Nanobody substitutions against a YlxR family protein

Target, a YlxR family protein from a Deltaproteobacteria bacterium: MSKSLQLRTCLGCGQRAPQPELVRLAAMPDGAIAADWRHRQPGRGGYLHQERSCWERFAARKGPVRSLQRSMSRAERQLLVARLRADSEL

Starting nanobody (VHH): QVQLQESGGGLVQAGGSLRLSCVASGRNFRFIRVVWFRQAPGKERKFVAAIEDGETYYAESVKGRFTISRDNAKNTVHLQMNSLKPEDTAVYYCHSPSEDENRLYWGKGTQVTVSS

Computed backbone of the complex, before any changes:
């Protein structure tokens, strides 16, 4: 059996999941929130399942994102999700 | 530049086994974290298993049946799938981030079909 996993709460569906199931969101050097695929950005991360339903739920909201310690407008969330969709298309 | 390629899928009866492989091309590509996802017809892509720094992680639905492992000599990650069920039928994808860029790479997928 694998070792016990660190659980994170998905910003879309609110369910807890092991971190490898999720995409990490972090502040980039320019201040924008984006996917941190390599897990190299410092600070607290937000997390989303790698599932479009969770991305759509997240993008439908606005306001504070506690895990990222800032607000994200609906427009910012929609832009992030558009980038996630582009990154995950085969 | 970097490409990931899955192989080892096929048709198997319930209770059977398959071994999937994910191979990275590119001279200096090193796996950081490799994740297997699967996508059944009409459904969203779902997590299956991951390996990072020798640590392994599994979806609850596959624990005890699937084993992920890494062969650094061949720059290959394997997913050994035992006790297969019809519910495991899906296209299986591997993905890994790039070591040098904040960019994600996916394989093309390999079909696994488990008949009852």
């Amino acid at each position: 059996m694998s070792k016990s996993l660190q659980l994170r709460t998905c910003l879309g569906c609110g369910q807890r999941a092991p971190q490898p199931e999720l995409v990490r969101l972090a502040a980039m050097p320019d201040g924008a929130i984006a996917a941190d695929w390599r897990h190299r950005q410092p600070g607290r991360g937000g997390y989303l399942h790698q599932e479009r339903s969770c991305w759509e739920r997240f993008a439908a909201r606005k306001g504070p994102v506690r895990s990222l310690q800032r607000s994200m407008s609906r427009a910012e969330r929609q832009l992030l999700v558009a980038r996630l969709r582009a990154d995950s298309e085969l | 530049q970097v490409q990931l390629q899955e192989s080892g899928g096929g048709l198997v009866q319930a209770g059977g086994s398959l071994r999937l492989s994910c191979v990275a091309s590119g001279r200096n590509f090193r796996f950081i974290r490799v994740v297997w996802f699967r996508q059944a017809p009409g459904k969203e892509r779902k997590f299956v298993a991951a390996i990072e720094d020798g640590e392994t992680y599994y979806a609850e639905s596959v624990k005890g049946r699937f084993t992920i492992s890494r062969d650094n000599a061949k720059n290959t990650v394997h997913l050994q799938m035992n006790s297969l069920k019809p519910e495991d039928t899906a296209v299986y994808y591997c993905h890994s981030p790039s070591e040098d860029e904040n960019r994600l790479y996916w394989g093309k997928g390999t079909q696994v079909t488990v008949s009852s």

The site comprised the target's N-terminus, Pro20 and Glu21, the segment from Ala35 to His39, the stretch around Gln50 and the C-terminal tail. Numbering ran sequentially along each chain, without an antibody scheme. All structures and effects came from computational prediction of the interface, and none was measured. Each candidate was built on, and compared with, the best design so far, called the parent.

Candidate 1. The substitutions p.Tyr57Leu and p.Asn102Gly replaced a CDR2 ring lying against target Leu5 and Pro20 and a CDR3 amide hydrogen-bonded to the backbone of target Ala35 and Trp37. Predicted affinity fell sharply. No reliable complex emerged, so the lost amide bonds were only one possible cause.

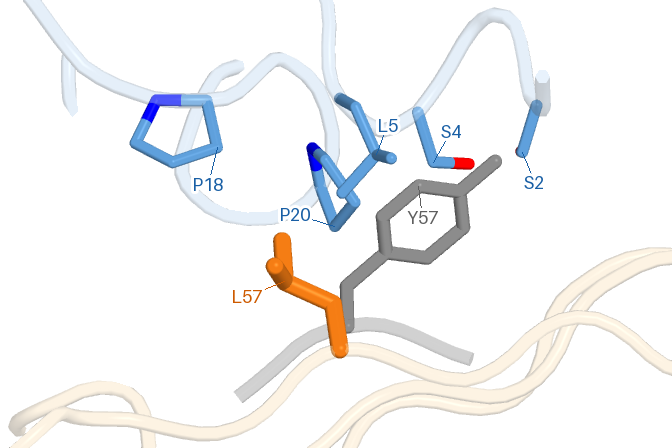
The p.Tyr57Leu substitution, with the old side chain gray, the new one orange, and target residues including Leu5, Pro18 and Pro20 blue. Each close-up shows one of several predicted models, with close polar atoms joined by dashes; the discussion ignores those that don't recur across predictions.

Candidate 2. Here p.Tyr58Trp enlarged a CDR2 residue that grazed target Ser2, while p.Asn102Gly removed the amide bonded to target Ala35 and Trp37. Computed binding went far down, and the nanobody could not be placed with confidence. Suspicion fell on Gly102, shared with candidate 1, although it was never tested alone.

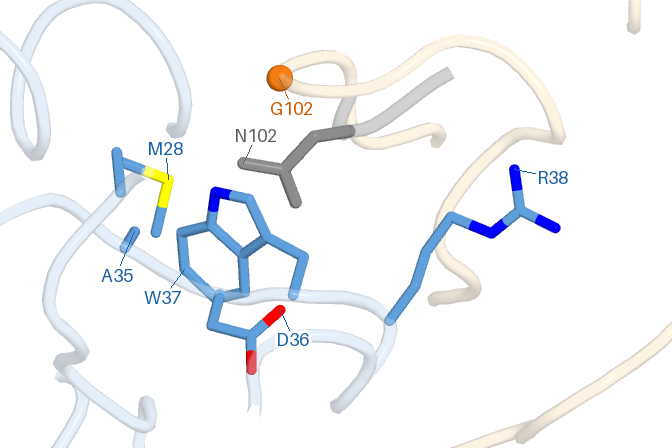
The p.Asn102Gly substitution beside target Ala35, Asp36, Trp37 and Arg38.

Candidate 3. This combined p.Tyr57Trp, at the contact with target Leu5 and Pro20, with p.Tyr58Arg and p.Arg103Pro, whose original residues brushed target Ser2 and Trp37, respectively. The modelled interface deteriorated severely. Without a dependable pose, contacts could not explain why.

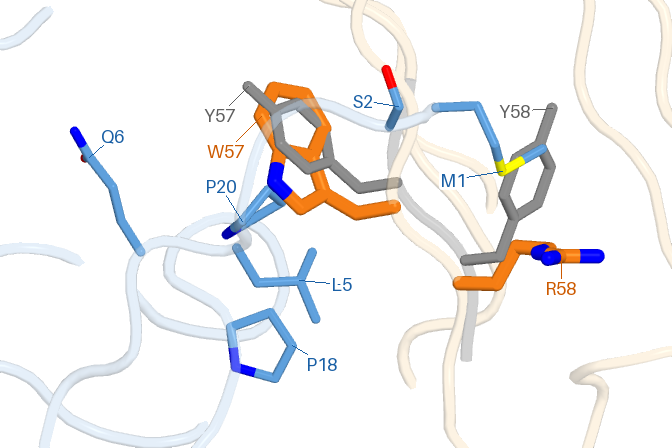
The p.Tyr57Trp and p.Tyr58Arg substitutions near target Ser2, Leu5 and Pro20.

Candidate 4. The single substitution p.Pro97Met changed a CDR3 proline resting on target Trp37. Predicted binding was weaker. Methionine reached target Trp37 and Arg38, but binder Arg33 lost its hydrogen bonds to target His39 and the Trp37 backbone. Proline's ring may have maintained a loop shape that suited the surrounding contacts.

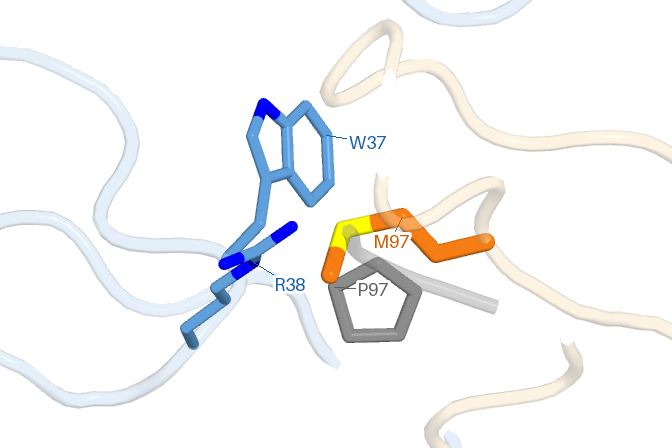
The p.Pro97Met substitution with target Trp37 and Arg38.

Candidate 5. The substitutions were p.Tyr57Lys, p.Glu99Pro and p.Leu104Pro. In the parent, Tyr57 touched target Leu5 and Pro20, the Glu99 backbone bonded to target Arg38, and Leu104 lay against target Trp37. Predicted affinity rose, and this became the parent. Lys57 met target Leu5 and Pro18, Pro99 kept the backbone bond, and Pro104 touched target Trp37 and Asp87. The prolines may have stiffened CDR3, but no substitution could be credited individually.

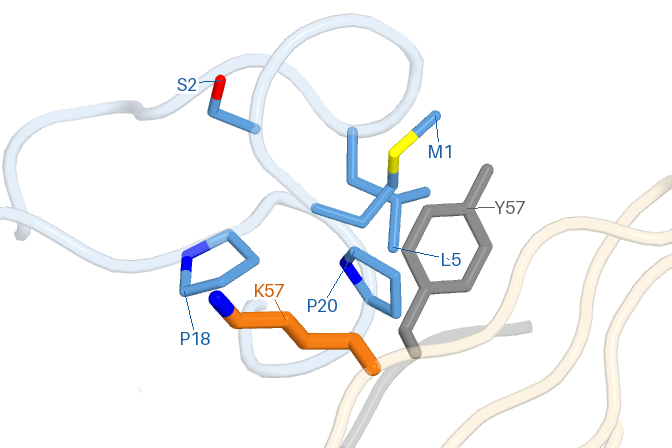
The p.Tyr57Lys substitution near target Leu5, Pro18 and Pro20.

Candidate 6. In CDR3, p.Ser98Pro replaced a serine in marginal contact with target Arg38. The modelled interface improved, and the substitution was carried forward. Pro98 itself hardly touched the target, but binder Val35, Phe37 and Phe47 gained contacts with target Pro20, Glu21 and Leu5, respectively, while binder Glu44 and Lys46 lost polar interactions. Three consecutive prolines probably restrained the loop, favoring a slightly different seating.

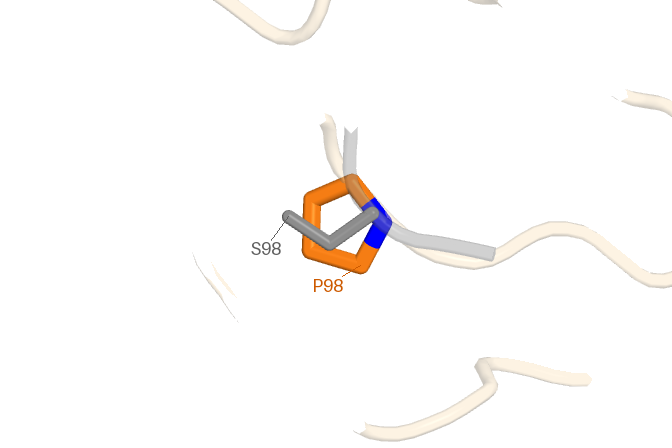
The p.Ser98Pro substitution, with no target residue near enough to be drawn.

Candidate 7. This joined p.Tyr58Phe, p.Pro97Lys and p.Pro99Ile. Binder Tyr58 had skimmed target Ser2 and Leu5, Pro97 had rested on target Trp37 and Arg38, and the Pro99 backbone had bonded to that arginine. Predicted binding was far weaker, with no trustworthy pose. Removing two prolines may have loosened CDR3, and the lysine may have been repelled by target Arg38.

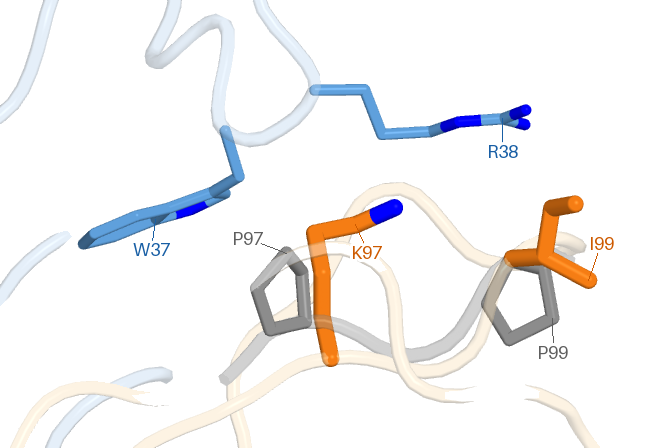
The p.Pro97Lys and p.Pro99Ile substitutions with target Trp37 and Arg38.

Candidate 8. The substitutions p.Val35Ile, p.Tyr58Phe and p.Tyr105Asn altered a CDR1 valine against target Pro20, the tyrosine near target Ser2 and Leu5, and a tyrosine without a stable target contact. Computed binding went down steeply. The new residues made similar contacts, but binder Arg33 and His95 lost hydrogen bonds to target Trp37 and Gln50, and binder Ala50 left target Pro20. The bulkier isoleucine may have disturbed the fit, though its effect was not isolated.

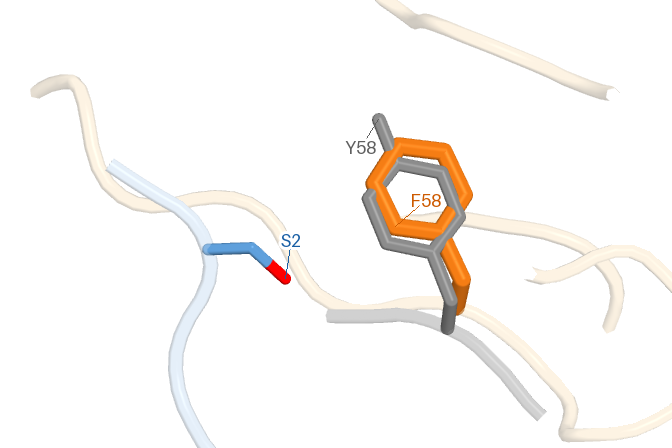
The p.Tyr58Phe substitution beside target Ser2.

Candidate 9. Here p.Lys57Ala shortened a side chain lying on target Leu5, p.Tyr58Arg replaced the ring near target Ser2 and Leu5, and p.Pro97Leu changed the contact with target Trp37 and Arg38. The modelled interface deteriorated greatly. Ala57 touched target Pro18 instead, and Arg58 found no lasting partner. Leu97 kept the proline's contacts, yet binder Arg33 lost its bond to target Trp37, as in candidate 4, suggesting that the missing proline contributed.

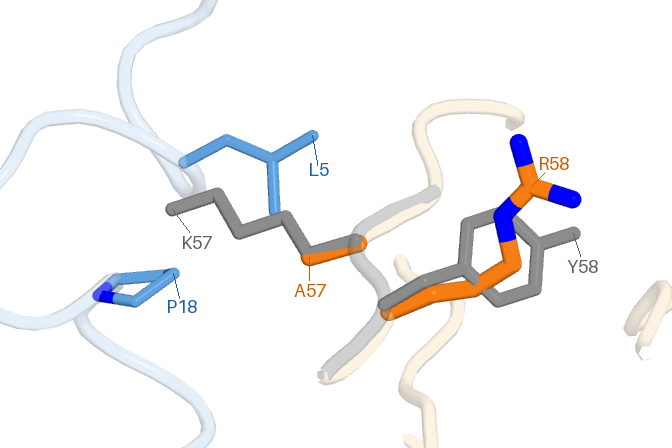
The p.Lys57Ala and p.Tyr58Arg substitutions near target Leu5 and Pro18, with the old binder laid onto the new pose.

Candidate 10. Alone, p.Tyr58Phe removed the hydroxyl from the ring that grazed target Ser2 and Leu5. It was predicted to diminish binding. Phe58 made no consistent target contact, and so small a contact change did not explain the result. The same substitution may have contributed to the losses in candidates 7 and 8.

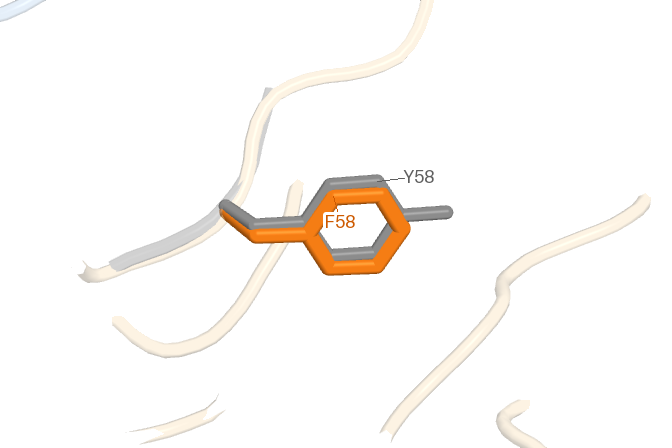
The p.Tyr58Phe substitution, with the old binder laid onto the new pose and no target residue close enough to draw.

Candidate 11. The substitutions were p.Thr56Ser, p.His95Met and p.Arg103Leu. Binder Thr56 had shared backbone hydrogen bonds with target Met1 and Lys3, His95 had touched target Trp37 and bonded to target Gln50, and Arg103 had bonded to the target Asp87 backbone. Computed binding was essentially unchanged, and the parent stayed. Those bonds disappeared, although Leu103 still lay against target Asp87 and binder Glu52 gained a hydrogen bond to target His39. The lost bonds were perhaps dispensable, or offset by that gain.

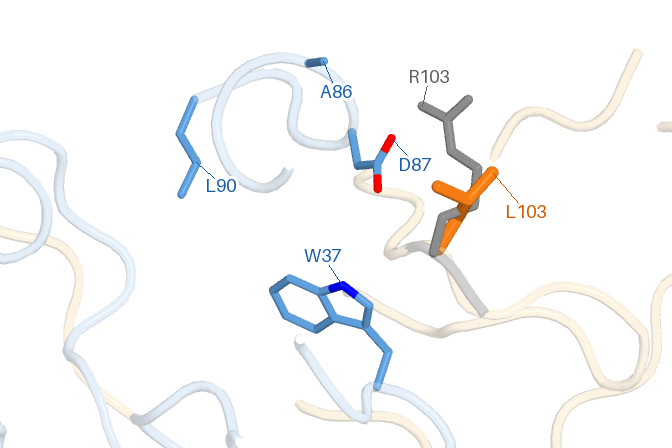
The p.Arg103Leu substitution among target Trp37, Ala86, Asp87 and Leu90.

Candidate 12. In CDR2, p.Glu55Arg reversed the charge of a residue lying against target Lys3. Predicted affinity fell steeply, and no credible pose remained. Glu55 had formed a salt bridge with that lysine in the starting design, so repulsion between positive charges was a plausible cause.

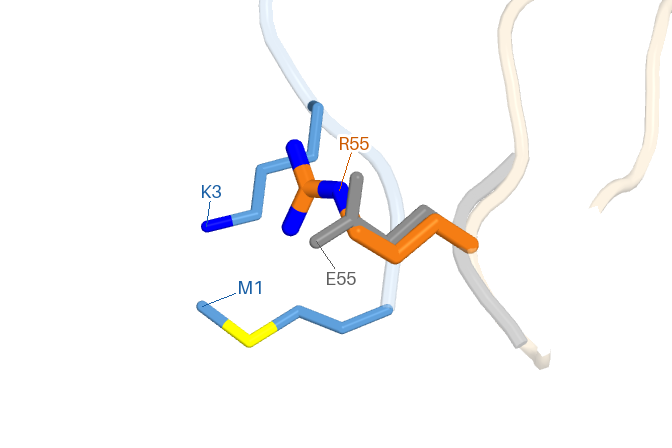
The p.Glu55Arg substitution near target Met1 and Lys3, with the variant laid onto the parent's pose.

Candidate 13. Together, p.Arg103Ser and p.Pro104Ala shrank the arginine bonded to target Asp87 and the proline touching target Trp37 and Asp87. Predicted binding was much weaker. The pose shifted, both positions lost target Asp87, and binder Phe37 and Phe47 separated from target Glu21 and Leu5. The smaller residues probably offered too little surface to hold CDR3 against the target's tail.

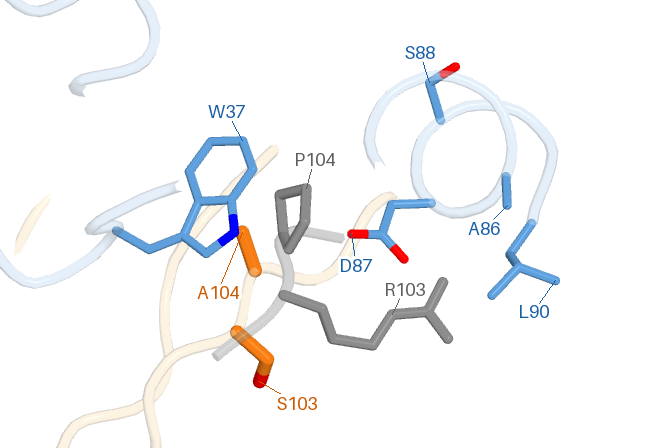
The p.Arg103Ser and p.Pro104Ala substitutions near target Trp37, Asp87 and Ser88.

Candidate 14. This paired p.Glu52Asp, at a CDR2 residue barely reaching target His39, with p.Pro104Ile, at the contact with target Trp37 and Asp87. The pair was predicted to boost binding and entered the parent. Asp52 formed a salt bridge with target Arg40, and Ile104 settled against target Trp37 and Ser88, although binder Arg33 and His95 lost their interactions with that tryptophan. The charge pair, the branched hydrophobic side chain or both could have supplied the gain.

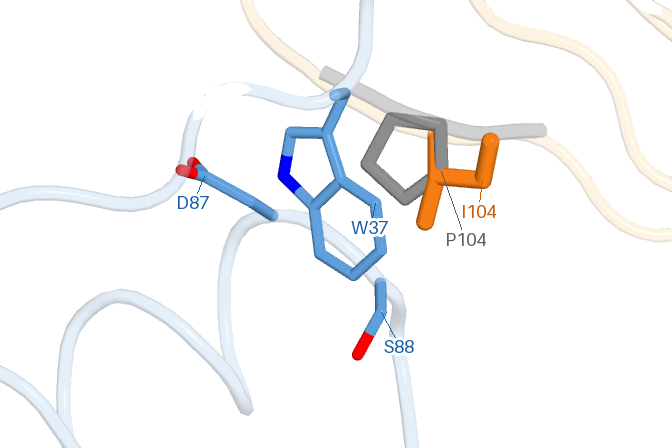
The p.Pro104Ile substitution with target Trp37, Asp87 and Ser88.

Candidate 15. The substitution p.Pro97Thr put a small polar residue where proline had rested on target Trp37 and Arg38. Computed binding went down sharply. Thr97 retained both contacts, and binder Ile104 even gained a backbone hydrogen bond with target Asp87. Contacts thus did not explain the loss, which again suggested a role for proline's backbone restraint.

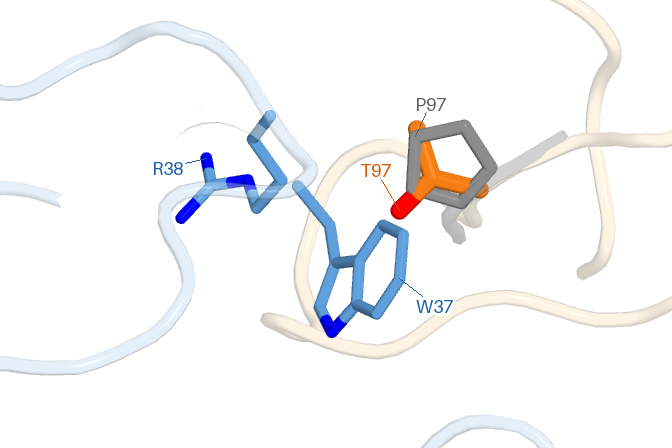
The p.Pro97Thr substitution beside target Trp37 and Arg38.

Candidate 16. The substitutions were p.Lys57Phe, p.Asp100Phe and p.Ile104Pro. Binder Lys57 had touched target Leu5, Asp100 had lacked a steady partner, and Ile104 had met target Trp37 and Ser88. The modelled interface deteriorated severely. Phe57 covered target Leu5 and Pro20, Phe100 brushed target Arg38, and Pro104 touched target Trp37 and Asp87. Binder Val35 and Phe37 lost target Pro20 and Glu21, so the new ring at 57 may have displaced them, though the three effects were inseparable.

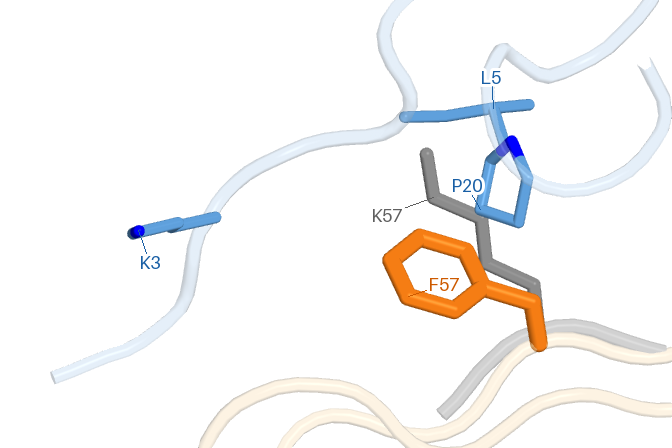
The p.Lys57Phe substitution near target Lys3, Leu5 and Pro20, with the old binder laid onto the new pose.

Candidate 14 was the best overall, with a confidently modelled interface and far stronger predicted binding than the start. Its net substitutions were p.Glu52Asp, p.Tyr57Lys, p.Ser98Pro, p.Glu99Pro and p.Leu104Ile.

Final nanobody: QVQLQESGGGLVQAGGSLRLSCVASGRNFRFIRVVWFRQAPGKERKFVAAIDDGETKYAESVKGRFTISRDNAKNTVHLQMNSLKPEDTAVYYCHSPPPDENRIYWGKGTQVTVSS

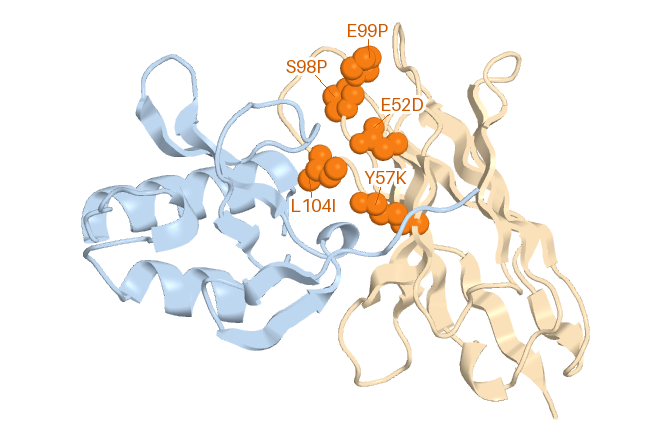
The final complex, with the target pale blue, the binder pale orange and side chains differing from the start as orange spheres.

The predictions favored a proline-rich CDR3 against target Trp37 and Arg38. Binder Pro97 and Pro98 had support from single substitutions, and Pro99 only from combinations. The preferred loop also offered an amide at 102 to the target backbone and substantial side chains at 103 and 104, with Arg103 salt-bridged to target Glu89 and hydrophobic Ile104 against target Trp37.

In CDR2, the predictions favored acids at 52 and 55, facing target Arg40 and Lys3, along with lysine at 57 and tyrosine at 58. Binder Val35, Phe37, Phe47 and Ala50 provided nonpolar surface around target Pro20 and Glu21, while binder Arg33 held target His39 and binder Trp106 met target Gln50 and Leu90, though none of these six was varied alone. The predictions argued against replacing binder Pro97, removing the Tyr58 hydroxyl or placing a positive charge at 55. Less directly, they also disfavored glycine at 102 and shrinking 103 and 104 together.